Engineer: A loop histidine on the target sits where two of the binder's helices meet. The target is a response regulator receiver domain-containing protein from Algoriphagus, and the design is an 80-residue minibinder.

Target sequence: MLEVTCFLIDDDLDDRESFEIGLKKVPIPIKYSSAQNGLEALDFLSSLNDKPQFIFLDLNMPILSGKECLPQIRQLAGYEKVPVIIYSTSSYKADIEDCQRLGATHFFTKAHSIKTLTETLTQLLSGEKLPFVLNSTNQ

Starting design: SAFDRLLAAYRNLPPDNPEKAFYTSDGILKAIRRNIRILELSGEDPALEKRFEELDHLTHDAYDMYQRMYEEEKARAAAQ

The predicted pose of the binder on its target:
Amino acid sequence: MLEVTCFLIDDDLDDRESFEIGLKKVPIPIKYSSAQNGLEALDFLSSLNDKPQFIFLDLNMPILSGKECLPQIRQLAGYEKVPVIIYSTSSYKADIEDCQRLGATHFFTKAHSIKTLTETLTQLLSGEKLPFVLNSTNQ
Amino acid sequence: SAFDRLLAAYRNLPPDNPEKAFYTSDGILKAIRRNIRILELSGEDPALEKRFEELDHLTHDAYDMYQRMYEEEKARAAAQ
């Protein structure tokens, strides 16, 4: 069985822990790694032979924000089509529009519950066709 | 209690400093969600979990408002 490789870029330890807990509940074999800032993430991603199948990117980070990091990920060789999911507290329309323009694959506003996180991750990682904005109350 | 401290922190968000209010509300949200996670996984106290969910909603509304105000201030400063 093929493992789904997931990489999270988020500076907040609690958010990284919550994401990992939710991800471990997804009934799919997963290989998980993370970075705590955009510069560390870019160094790591540029060094990989086997690219992650899914990248999750927080927006509000020090040093290099998610909006600054995203286009740099897209400039890395071989990352032109790798799914990049914005994973942010923000639900601000300008952020959503900017991230879509910058090449994000989805925008996933952070949920307060692990159950919702796991349900959304299961849909995404199983290859379901999903709208750009995930975890939206406008459905 | 953790709930009382986070409620007080929410109530003390500084309305005249959007940058500080934005980043502070983000920190409050993270702490609230940590408590919700603990309660969700334990199943011990559904009533307290619901109270944290209500505070999460209030705090996220404040976060959205202060994010908008802070971004608008940055845009005005950059235009000068």

What surrounds that histidine?

Analyst: Target H112 lies against binder R33 and I36 from helix 2 and E53 from helix 3. Helix 2 also meets the target's acidic D12, D14 and E17, while helix 3 runs past target T89, S90 and Y92. All the structures and binding effects here are computed, not measured in a laboratory.

Engineer: How does the candidate R37N/D64E compare with the start?

Analyst: Predicted binding is reduced. Binder R37, on helix 2, forms a salt bridge with target E17 and hydrogen bonds to S18 and the D14 backbone; binder D64, on helix 3, only grazes target S91. The candidate has no reliable modelled placement. Losing arginine's reach and charge is a plausible cause, but the swaps cannot be separated.

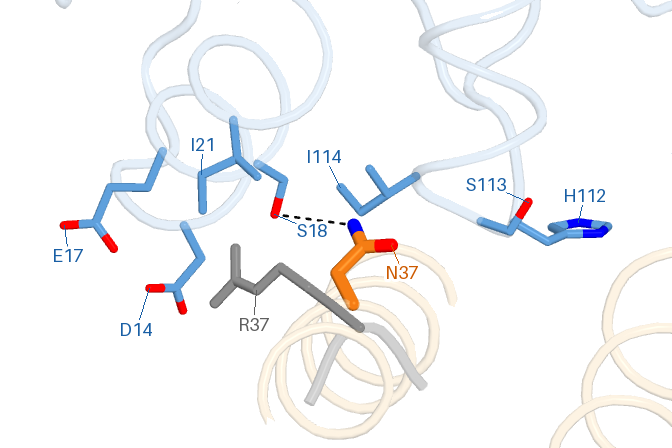
R37N near target D14, E17, S18 and I114, with the old side chain gray, the new one orange and target residues blue. These views use one predicted model apiece and draw its polar contacts as dashes; the text counts only contacts that most of the models share.

Engineer: What about D16G, in a binder loop?

Analyst: Predicted binding is weaker, and the complex becomes uncertain. Binder D16 has no lasting target contact, so contacts don't explain this. Glycine may make the loop too flexible.

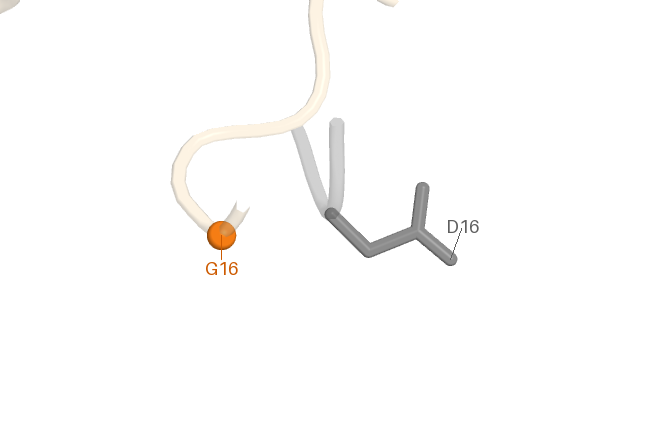
D16G, with no target residue close enough to draw.

Engineer: And D4E, on helix 1?

Analyst: Predicted binding is essentially unchanged. The swap lengthens an acidic side chain, and neither version engages the target. The starting design remains the current lead.

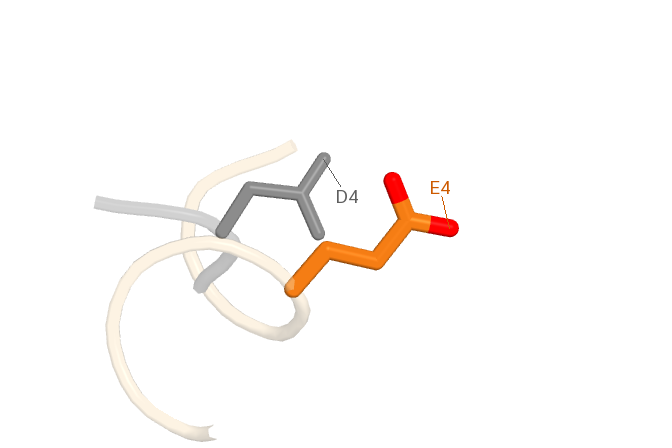
D4E, with no target residue in range.

Engineer: What happens with D4E/D56Y?

Analyst: Predicted binding is greatly improved, and this becomes the current lead. Since D4E alone is neutral, D56Y probably deserves the credit. On helix 3, aspartate only brushes target H112, whereas tyrosine rests against it, plausibly giving the histidine ring a broader surface. Binder R33 also gains a salt bridge to target D15 and a hydrogen bond to T89, though it comes near the target's similarly charged K110.

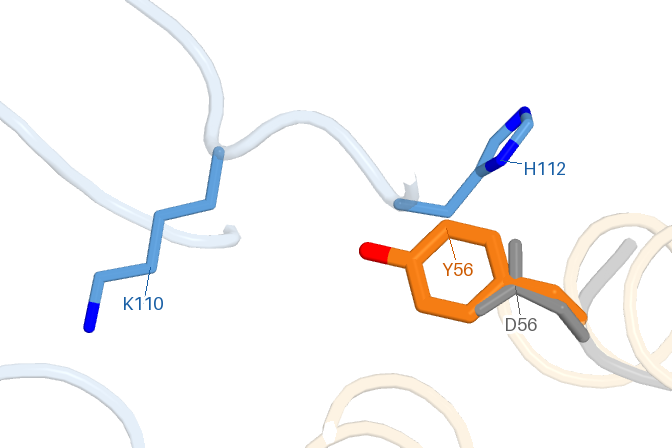
D56Y beside target K110 and H112.

Engineer: With those carried forward, what does K20V do?

Analyst: It makes predicted binding stronger and joins the current lead. Neither lysine nor valine at this helix 2 position holds a target contact, so the interface offers no explanation. An effect on the binder's own fold or charge is possible.

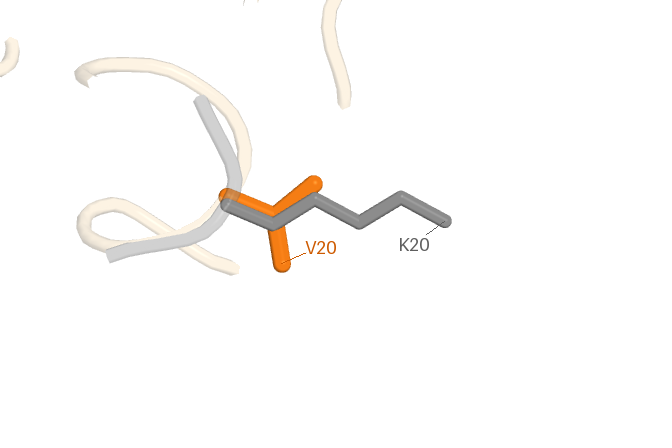
K20V, with no target residue near enough to show.

Engineer: How does R37N/E40D fare, with both swaps on helix 2?

Analyst: Predicted binding is much weaker. Binder N37 still reaches target S18 and I114, but lacks arginine's salt bridges to D14 and E17. Binder E40 hydrogen bonds to the backbone of target I114 and K115, while the shorter D40 makes no stable contact. Reach seems to matter, although neither swap can take the blame alone.

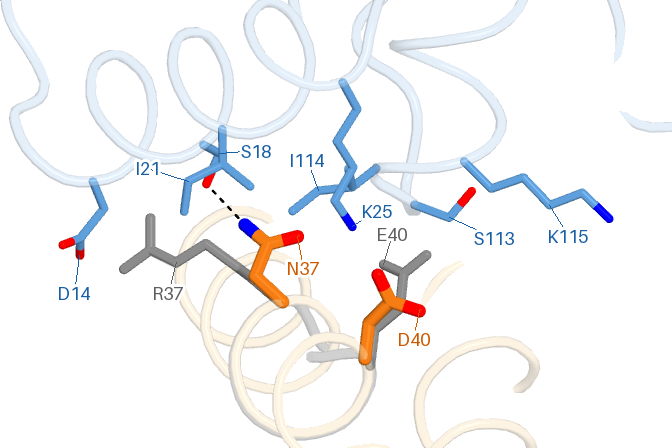
R37N/E40D with target D14, S18, S113, I114 and K115.

Engineer: And R34N/Y63T?

Analyst: Predicted binding is sharply reduced. On helix 2, N34 still touches target D14 but loses the salt bridge. On helix 3, the small T63 gives up tyrosine's packing against target T89 and S90. Hydrogen bonds from binder D26, R33 and Q67 disappear too. This pair alone doesn't show which swap costs more.

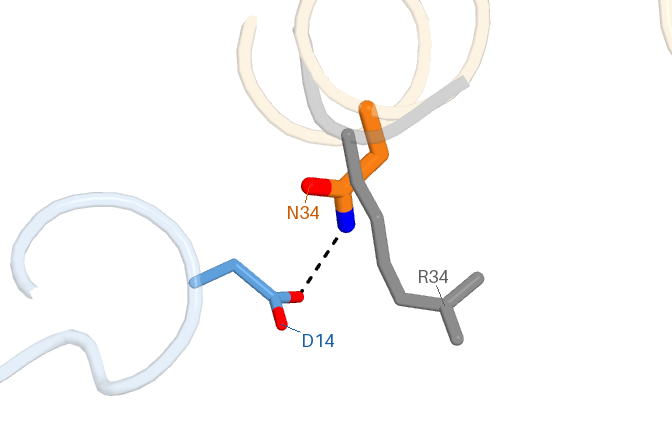
R34N next to target D14.

Engineer: What does reversing a charge with E40R do?

Analyst: It leaves predicted binding far weaker, with no dependable bound arrangement. Binder E40 accepts backbone hydrogen bonds from target I114 and K115 at the start of a helix, a setting that generally suits a negative charge. Arginine's side chain cannot take that role and may also repel target K115.

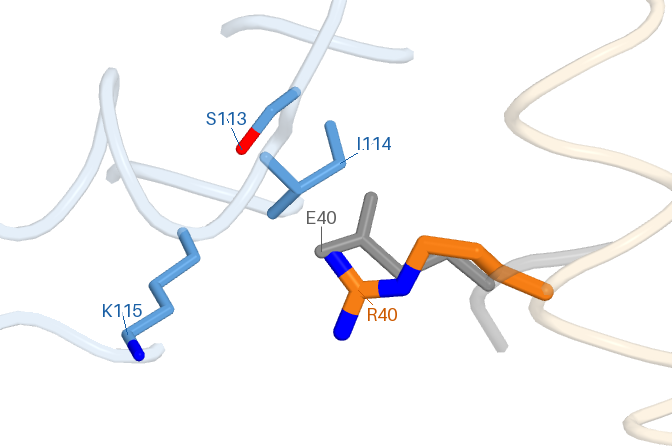
E40R beside target S113, I114 and K115.

Engineer: What about H57R, on helix 3?

Analyst: Predicted binding is about the same, so the swap is not kept. The histidine only skims target H112 and Q139, and arginine finds no steady partner, so there seems little to lose or gain.

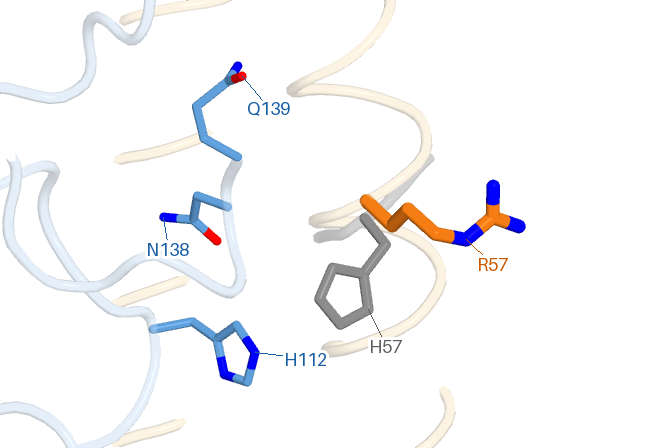
H57R near target H112, N138 and Q139.

Engineer: How does R34Y do?

Analyst: Predicted binding is effectively unchanged, and the current lead keeps R34. Tyrosine still lies against target D14, although the salt bridges to it from binder R34 and R37 are lost. Charge at position 34 therefore looks dispensable. That casts suspicion on Y63T in the earlier pair, though asparagine may simply be a poorer substitute than tyrosine.

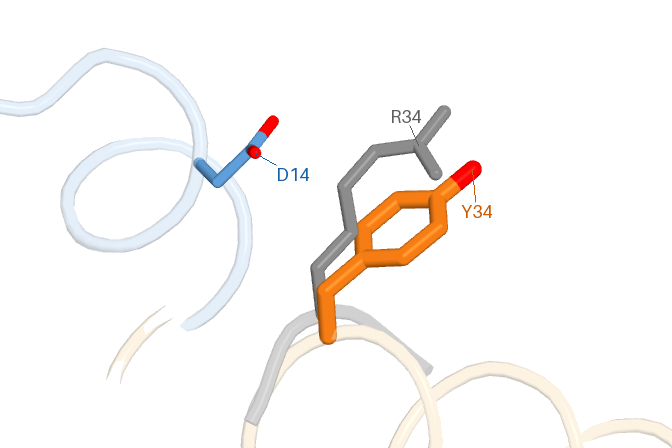
R34Y alongside target D14.

Engineer: And L41F, toward the end of helix 2?

Analyst: Predicted binding is reduced. Leucine makes a hydrophobic contact with target I21 that phenylalanine fails to keep, perhaps because the rigid ring fits poorly. Binder I36 picks up target S113, but binder D26 loses its hydrogen bond to target N60.

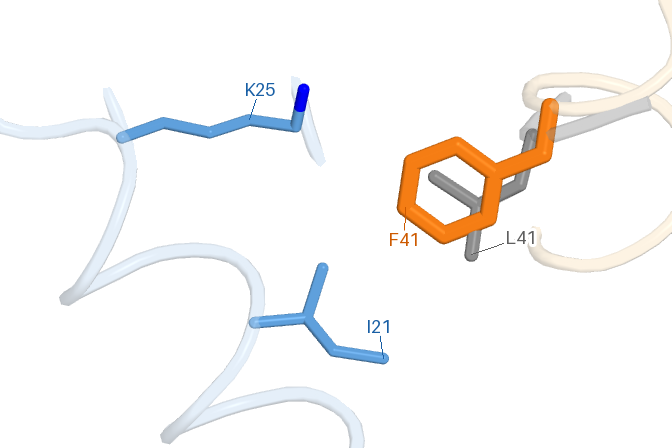
L41F with target I21 and K25.

Engineer: What comes of D61E, on helix 3?

Analyst: It leaves predicted binding roughly unchanged. The charge is the same and neither side chain consistently meets the target. The current lead stands.

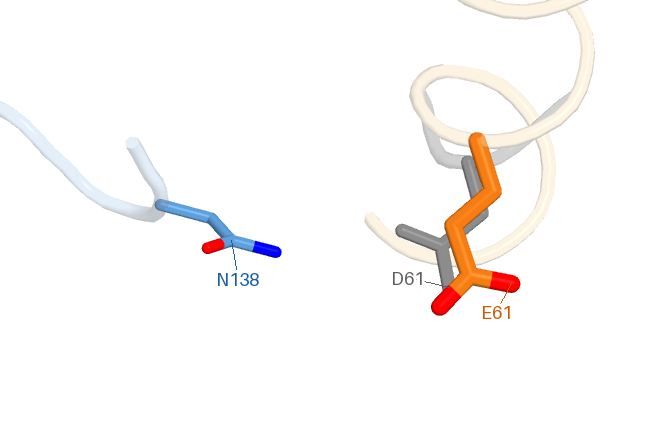
D61E near target N138.

Engineer: What about I36P?

Analyst: Predicted binding is greatly reduced, and the candidate cannot be placed on the target with confidence. Binder I36 sits against target H112. Proline lacks the backbone hydrogen that a helix needs, so it probably distorts helix 2 just beside binder R37.

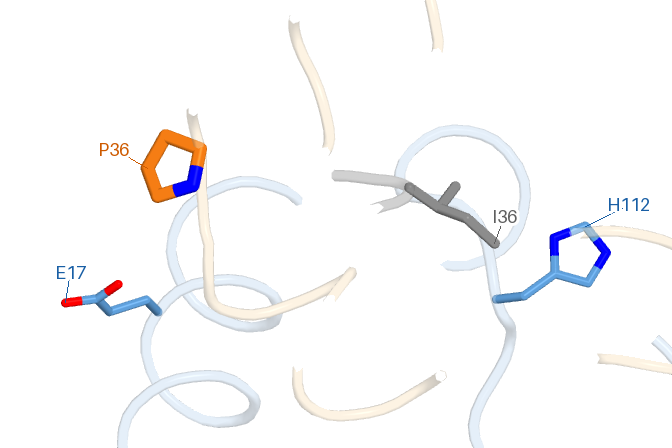
I36P laid onto the earlier design's pose, with target E17 and H112.

Engineer: And H60Q, on helix 3?

Analyst: Predicted binding is much weaker. Yet glutamine keeps histidine's hydrogen bond to the target T89 backbone. Elsewhere, binder D64 gains a hydrogen bond to target S91, and binder D26 loses its bond to target N60. That exchange hardly explains so large a drop; the ring's shape may matter.

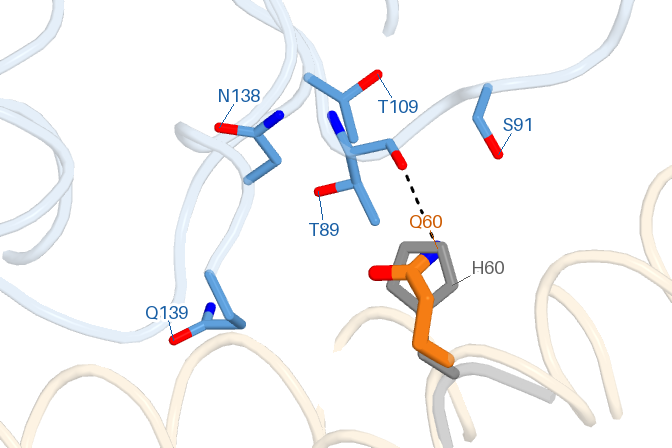
H60Q among target T89, S91, N138 and Q139.

Engineer: How does R33I compare?

Analyst: Predicted binding is weaker. Isoleucine touches target K110 and H112, but cannot reproduce arginine's salt bridge to D15 or hydrogen bond to T89. Binder R37 also loses its salt bridges to target D14 and E17. New contacts, from binder F22 and Y23 to target N60 and from binder K30 to target D10, apparently don't make up for this polar network.

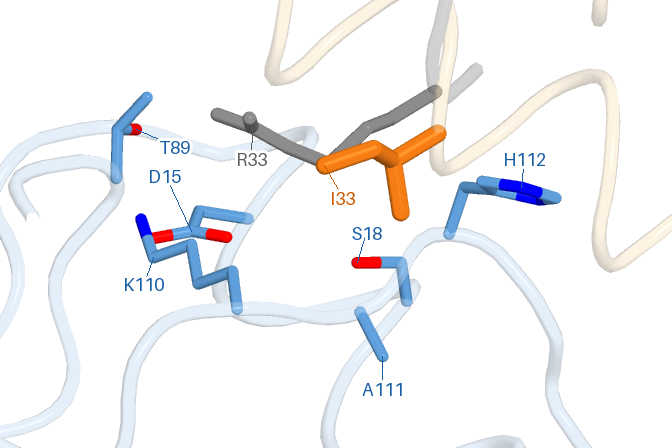
R33I with target D15, T89, K110 and H112.

Engineer: What does D26F do on helix 2?

Analyst: It reduces predicted binding. Aspartate's hydrogen bond to target N60 gives way to a ring lying against N60 and T89, and binder Y63 loses touch with target S90. This polar patch seems to prefer a hydrogen bond partner to hydrophobic bulk.

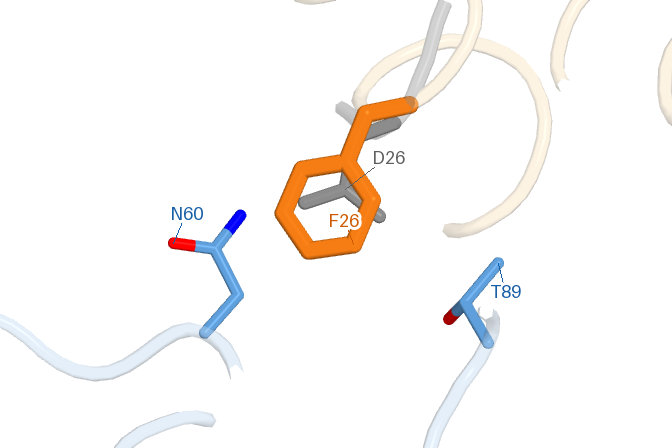
D26F beside target N60 and T89.

Engineer: And E44I, in the loop after helix 2?

Analyst: Predicted binding is improved, making this the current lead. Neither residue holds on to the target directly. However, binder R33 now rests against target H112, binder R37 adds packing with target E17, and binder H60 gains a hydrogen bond to target N138. The loop may be adjusting how the helices sit.

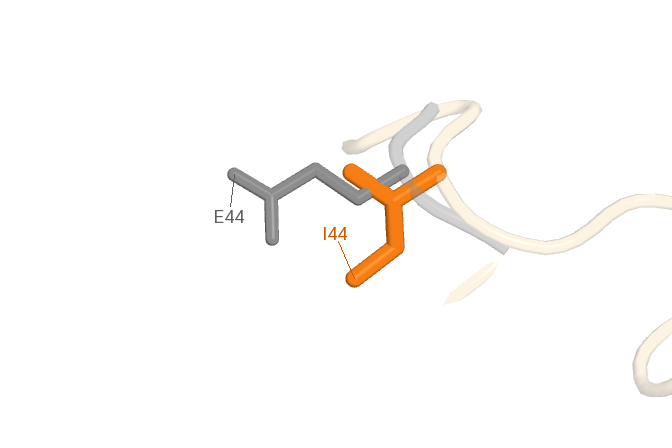
E44I, with no target residue within drawing distance.

Engineer: What about R33M/H60N?

Analyst: Predicted binding is far weaker, and no trustworthy complex emerges. Methionine lacks the charged group that binder R33 offers target D15 and T89, and asparagine may not reach target T89 and N138 as binder H60 does. Both positions are sensitive to other single swaps, so either could contribute.

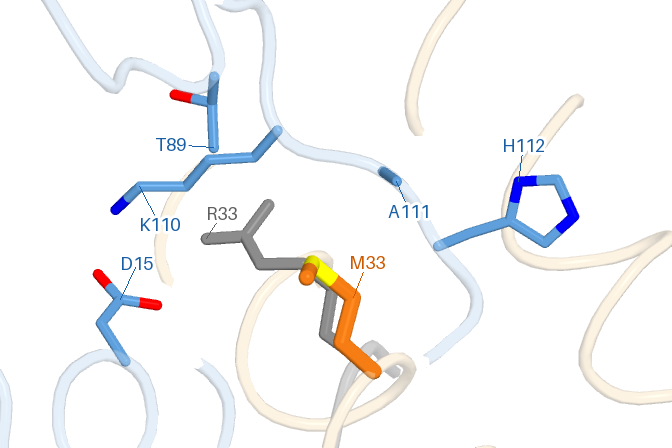
R33M near target D15, T89, K110 and H112.

Engineer: Which design comes out best overall?

Analyst: The one carrying D4E/K20V/E44I/D56Y. Its predicted binding is much stronger than the start's, and its interface is modelled with confidence.

Final sequence: SAFERLLAAYRNLPPDNPEVAFYTSDGILKAIRRNIRILELSGIDPALEKRFEELYHLTHDAYDMYQRMYEEEKARAAAQ

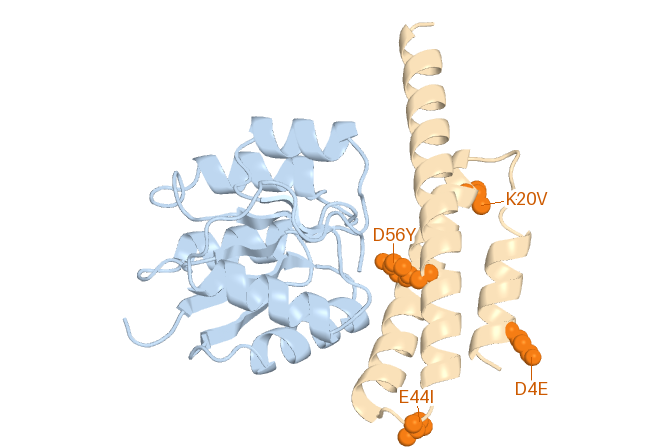
The whole final complex, with the target pale blue, the binder pale orange and the side chains changed by D4E/K20V/E44I/D56Y as orange spheres.

Engineer: So what does this target want from a binder?

Analyst: The predictions favor surrounding target H112, with tyrosine at binder position 56 joining R33, I36 and E53. They favor long, positive side chains at binder positions 33 and 37, where arginines reach target D14, D15 and E17, and glutamate at 40 for the backbone of target I114 and K115. Binder position 34 accepts tyrosine as well as arginine.

Around target T89, the preferred binder residues are histidine at 60 and probably tyrosine at 63. Binder D26 suits target N60, and binder L41 suits target I21. Binder Q67, R68 and E71 cover target Y92, though no swap tests them. Away from direct contact, valine at 20 and isoleucine at 44 help predicted binding for reasons that remain unclear.

The predictions argue against proline at binder position 36, glycine at 16, a positive charge at 40 and phenylalanine at 26 or 41. They also discourage shortening or neutralizing R33 and R37, and replacing H60 even with a glutamine that keeps its hydrogen bond.